The target is chorismate mutase from Methylobacterium.

Target sequence: MSQIIVPQQPQDPVAGLVGAQIDALLAELHRKRAELTEQRTGLDRRGPTGDARIDRLNVELGVQISDGLATINQLIEQVETFAIDMTRDLPAA

Starting nanobody, numbered sequentially along the chain: QVQLQESGGGLVQPGGSLRLSCAASGSISSLIDLGWYRQPPGKQREWVATISRRGRAIYADSVKGRFAISRDNAKNTVYLQMNDLKPEDTAVYYCNAFLGDEDSWGQGTQVTVSS

All structures and effects described here come from computed models and their comparison, not from measurement.

Step 1 makes Glu102→Asp in the binder's CDR3, where the glutamate has no stable contact with the target. Benchmarked against the starting baseline, the variant ranks about equally for predicted binding. The shorter aspartate also finds no partner and is not kept.

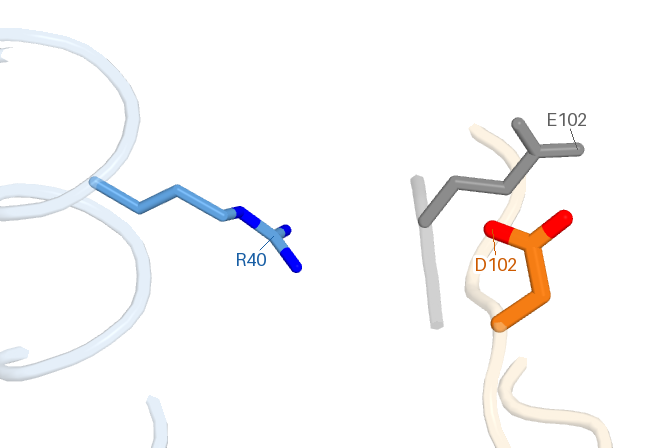
Glu102→Asp beside target Arg40, with the old side chain in gray, the new one in orange and the target in blue. The close-ups each come from a single predicted structure, whose polar contacts are dashed; the text follows the consensus of the predictions, so the two can differ.

Step 2 introduces Ala57→Lys at a CDR2 position that does not engage the target. Predicted affinity holds steady. The lysine forms no lasting contact despite its length and charge, and Ala57 stays.

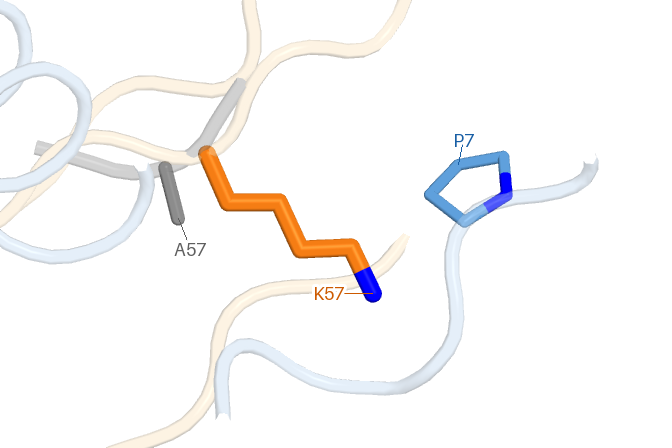
Ala57→Lys with target Pro7.

Step 3 tests Arg54→Gly/Asp101→Asn. Arg54 in CDR2 forms a salt bridge with target Glu77 and rests against Ile84, while Asp101 in CDR3 grazes target Arg40. The pair is likely a wash and is set aside. Neither new residue holds a contact, and binder Asp33 now lies near the like-charged target Glu80. The Arg54 contacts appear dispensable in this pose.

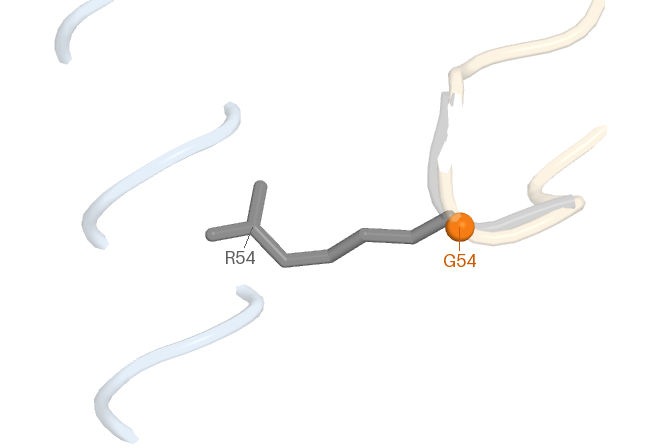
Arg54→Gly, with the old binder superimposed on the new pose and no target residue near enough to draw.

Step 4 makes Ile51→Val/Arg56→Asn in CDR2. Ile51 has no regular target partner, whereas Arg56 forms a salt bridge with target Asp23. The modelled interaction suffers, and the baseline stands. Val51 remains unengaged and Asn56 only brushes Asp23. Leaving that acid without a positive partner may be the cost, although an effect of Val51 cannot be excluded.

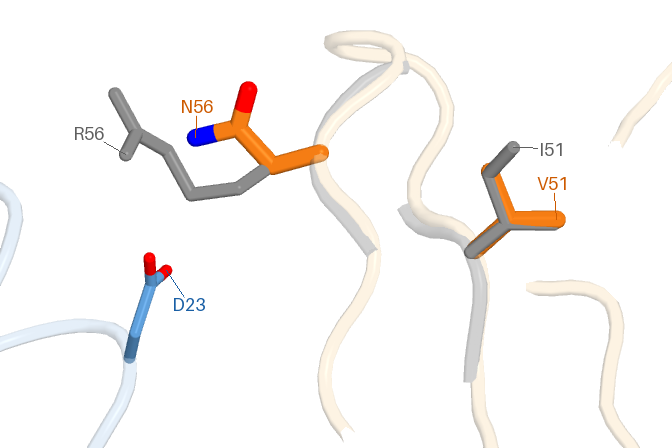
Ile51→Val/Arg56→Asn with target Asp23, the old binder overlaid on the new pose.

Step 5, Ala57→Val/Asp103→Trp, replaces the noncontacting alanine and a CDR3 aspartate that pairs with target Arg40. The variant ranks far below the baseline for predicted binding and is dropped. It cannot be placed reliably on the target, so its contacts are unknown. Exchanging a salt-bridging acid for a bulky ring is a plausible cause.

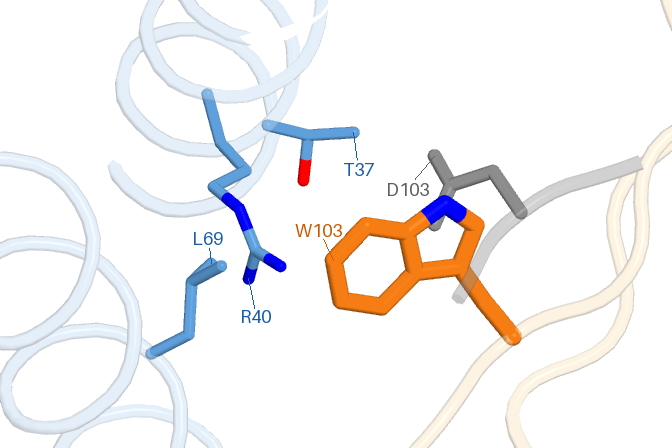
Asp103→Trp with target Thr37, Arg40 and Leu69.

Step 6 makes Phe98→Trp in CDR3, where the phenyl ring lies against target Arg33 and Asn73. Under this mutation, predicted affinity goes up. Tryptophan keeps both contacts and reaches target Leu69, while binder Asp101 settles against target Ala70. The larger ring probably covers this helical surface more fully. Trp98 enters the baseline.

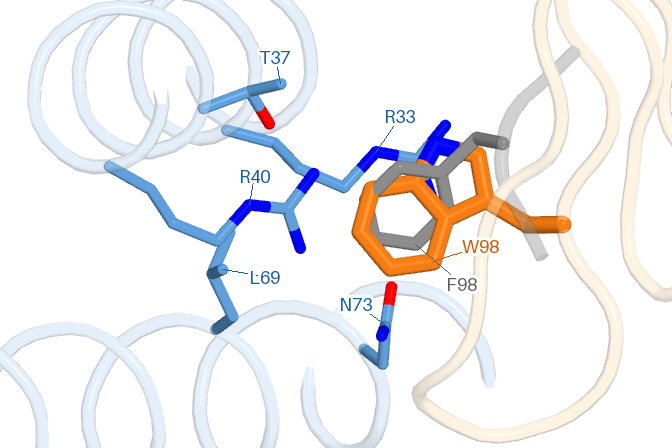
Phe98→Trp among target Arg33, Thr37, Arg40, Leu69 and Asn73.

Step 7 tests Thr50→Asp/Glu102→Ile. Thr50 in CDR2 leans on target His30, and Glu102 still has no partner. The pair is a predicted improvement, and both mutations are carried forward. Asp50 stays against His30, hydrogen-bonds to it and forms a salt bridge with target Arg33. Elsewhere, binder Ser52, Arg54 and Asp72 pick up polar contacts with target Glu80, Glu77 and Ser2, respectively. Since Ile102 makes no stable contact, the acid is the likelier contributor, though it is not tested alone.

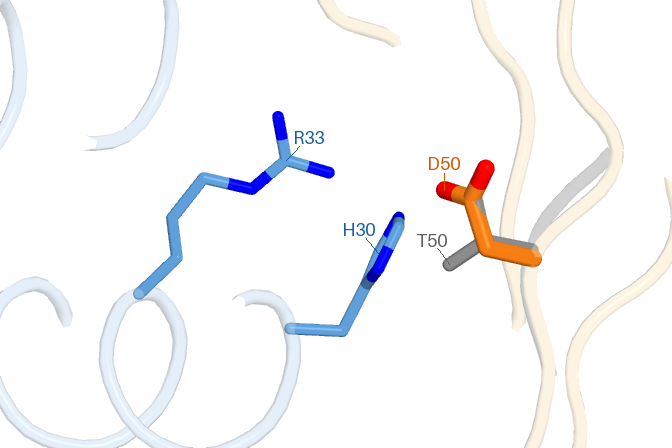
Thr50→Asp with target His30 and Arg33.

Step 8 introduces Arg54→Tyr/Asp103→Trp. Arg54 now bridges to target Glu77 and Glu80 and touches Ile84, and Asp103 pairs with target Arg40. The computed interaction weakens, so neither mutation is kept. Tyr54 lies against the same residues as the arginine and hydrogen-bonds to Glu77. Trp103 contacts target Thr37, Arg40 and Leu69, while binder Trp105 loses its contact with Thr37. Aromatic packing apparently fails to repay the lost charge pairs.

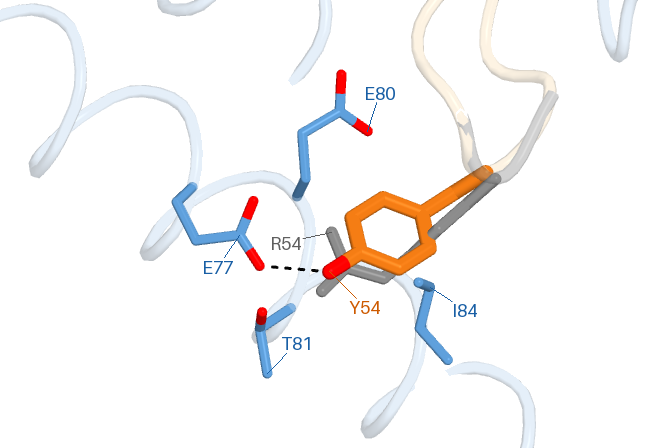
Arg54→Tyr with target Glu77, Glu80, Thr81 and Ile84.

Step 9 makes Asp101→Asn alone, where the aspartate touches target Ala70 and hydrogen-bonds to Asn73. Compared with the baseline, the variant ranks about level for predicted binding and is not adopted. Asparagine preserves both contacts, suggesting that they do not need a negative charge.

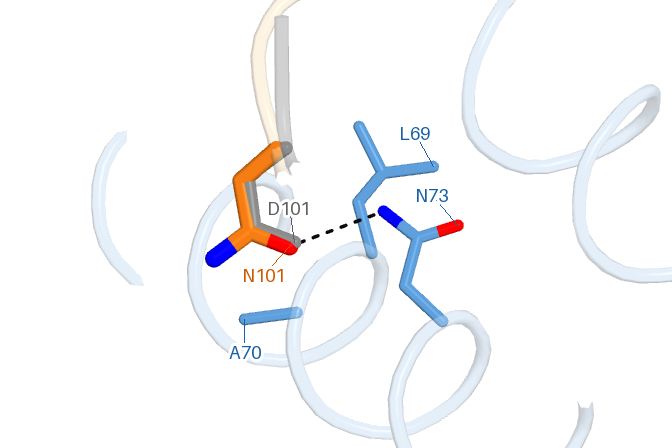
Asp101→Asn with target Leu69, Ala70 and Asn73.

Step 10 tests Ala57→Ile, the alanine by now resting on target Pro7. Expected affinity is essentially unchanged, and the baseline is retained. The pose shifts, leaving Ile57 without a stable contact. Binder Asp72 parts from target Ser2 while binder Arg56 meets target Glu80, changes that may offset one another.

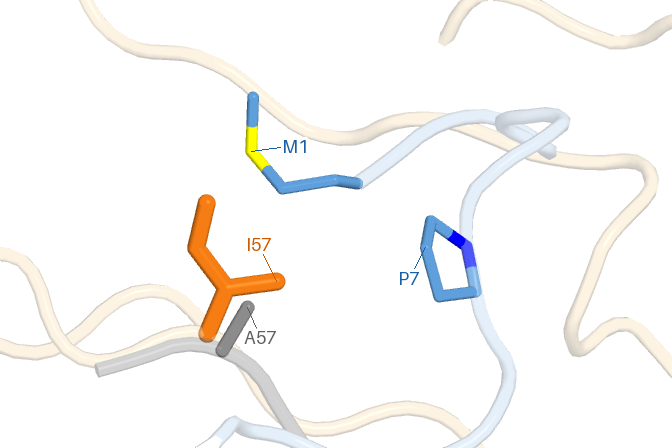
Ala57→Ile with target Met1 and Pro7.

Step 11, Arg56→Ala/Asp103→Glu, alters the residues that form salt bridges with target Asp23 and Arg40, respectively. The pair is likely an improvement and becomes the baseline. Ala56 sits against Asp23, and Glu103 keeps the bridge to Arg40. The binder shifts, bringing its Asp33 against target His30 and Arg33 and near Glu80, while framework Tyr37 and Arg45 release target Ala34 and Glu38. In this pose binder Arg54 pairs with Asp23, which may explain why Arg56 can be spared. The longer glutamate may also suit the new geometry, but the two effects cannot be separated.

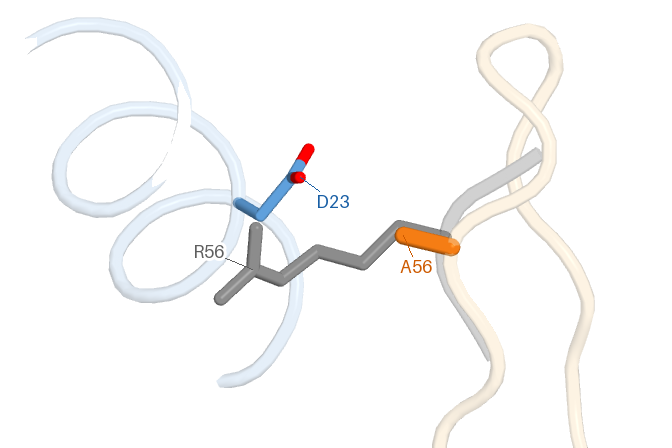
Arg56→Ala with target Asp23, the old binder superimposed on the new pose.

Step 12 makes Asp50→Asn/Ser52→Gly in CDR2. Asp50 touches and hydrogen-bonds to target His30, while Ser52 skims target Leu26, His30 and Glu80. The modelled interaction suffers greatly, and the pair is discarded. The pose moves, Asn50 only grazes His30 and Arg33, and Gly52 has no partner. Binder Asp33 and Trp47 also lose packing. This site may need a true acid, although glycine could also loosen the loop.

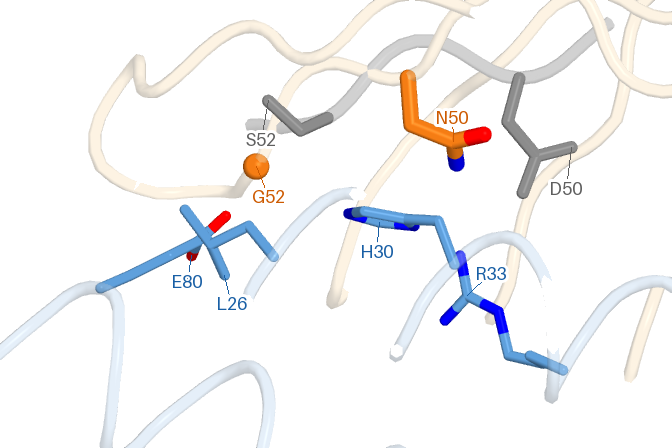
Asp50→Asn/Ser52→Gly with target Leu26, His30, Arg33 and Glu80.

Step 13 tests Asp101→Ile/Glu103→Arg, replacing the CDR3 residues that hydrogen-bond to target Asn73 and pair with target Arg40. Against the baseline, the variant ranks far lower for predicted binding and is not kept. No dependable pose emerges from which to read contacts. Repulsion between Arg103 and target Arg40 is a reasonable guess, perhaps compounded by the loss of a polar group at binder position 101.

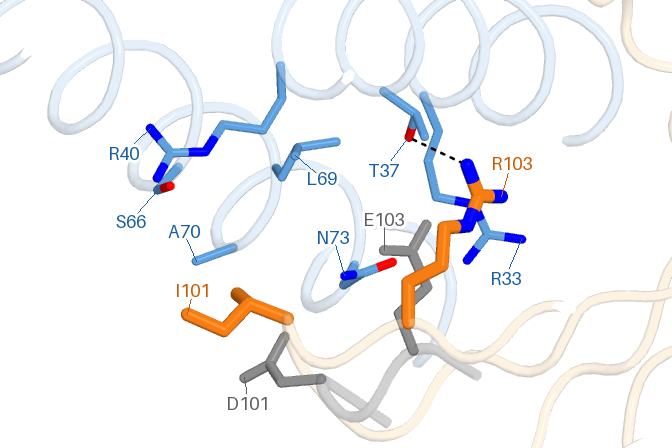
Asp101→Ile/Glu103→Arg with target residues including Arg40, Leu69, Ala70 and Asn73.

Step 14 introduces Gly100→Ser/Asp101→Asn in CDR3. Gly100 lightly contacts target Asn73 and Glu77, and Asp101 hydrogen-bonds to Asn73. Under these mutations, computed affinity holds steady, and the baseline stays. Ser100 is as peripheral as the glycine, while Asn101 keeps the hydrogen bond and touches target Ala70. An amide again seems an adequate substitute here.

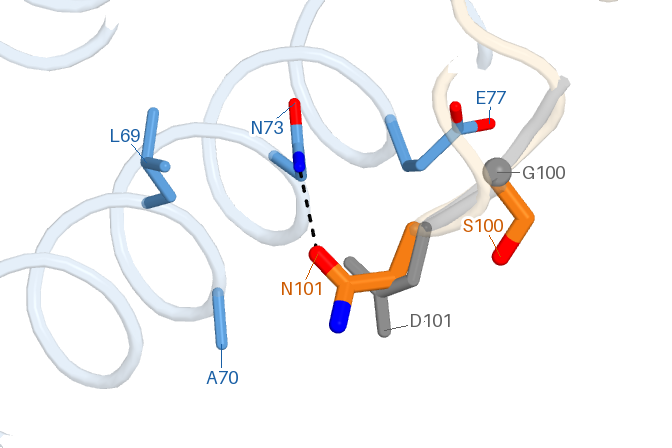
Gly100→Ser/Asp101→Asn with target Leu69, Ala70, Asn73 and Glu77.

Step 15, Asp50→Thr/Trp98→Phe, restores two starting residues. Asp50 hydrogen-bonds to target His30, and Trp98 spans target Arg33, Leu69 and Asn73. The reversion is likely a large setback and is rejected. Thr50 touches His30 without the hydrogen bond, and Phe98 retains only Arg33. Binder Arg54 and Ala56 also lose contact with target Ala83 and Asp23. This supports the joint value of the acid and the larger ring without apportioning it.

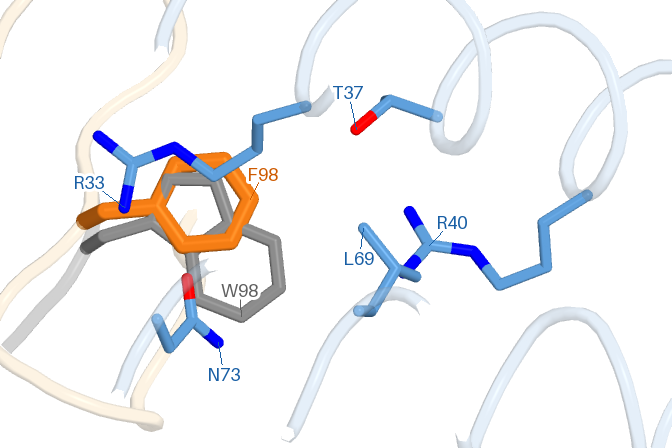
Trp98→Phe among target Arg33, Thr37, Arg40, Leu69 and Asn73.

Step 16 makes Asp33→Ser/Ile58→Asp. Binder Asp33 in CDR1 lies against target His30 and forms a salt bridge with target Arg33, close to the like-charged Glu80. Ile58 in CDR2 covers target Ala27, His30 and Arg31. The predicted interaction suffers badly, and neither mutation is kept. Ser33 hydrogen-bonds to Arg33 and Asp58 pairs with Arg31, but binder Asp50 and Asp101 lose their hydrogen bonds to His30 and Asn73. The new polar contacts probably cannot replace the lost packing and the original charge pair.

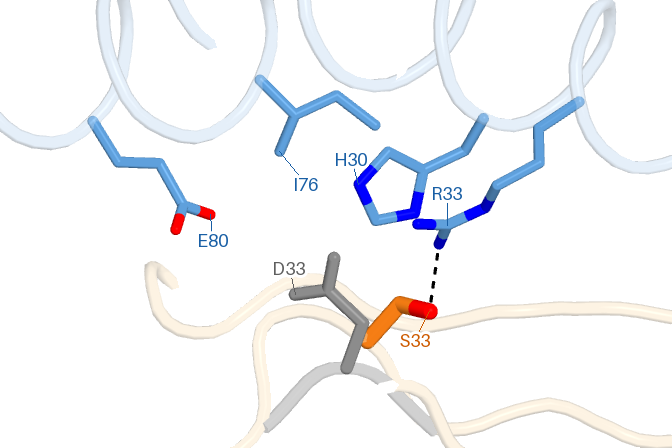
Asp33→Ser with target His30, Arg33, Ile76 and Glu80.

The best design overall is the baseline from step 11, which carries Thr50→Asp/Arg56→Ala/Phe98→Trp/Glu102→Ile/Asp103→Glu. It ranks far above the start for predicted binding, and its interface is modelled with confidence.

Final sequence: QVQLQESGGGLVQPGGSLRLSCAASGSISSLIDLGWYRQPPGKQREWVADISRRGAAIYADSVKGRFAISRDNAKNTVYLQMNDLKPEDTAVYYCNAWLGDIESWGQGTQVTVSS

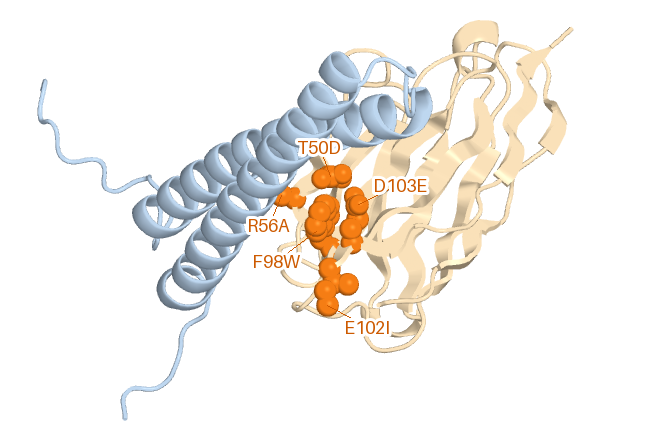
The final complex, with the target in pale blue, the binder in pale orange and side chains that differ from the start as orange spheres.

The predictions favor a binder with acids at positions 33 and 50, facing target Arg33 and His30, and another at 103, facing target Arg40. They also favor tryptophan at 98, reaching target Leu69 and Asn73, and hydrophobic isoleucine at 58, over target Ala27 to Arg31. Binder Arg53 and Arg54 complement target Glu77 and Asp23 in the final pose, where alanine suffices at 56. Binder position 101 accepts aspartate or asparagine as a hydrogen-bond partner for Asn73, while 57, 100 and 102 show little sign of carrying the interface. The changes to avoid, all inferred from paired mutations, are tryptophan or arginine at 103, neutral residues at 33 or 50, an acid at 58, and leaving target Asp23 without a positive partner.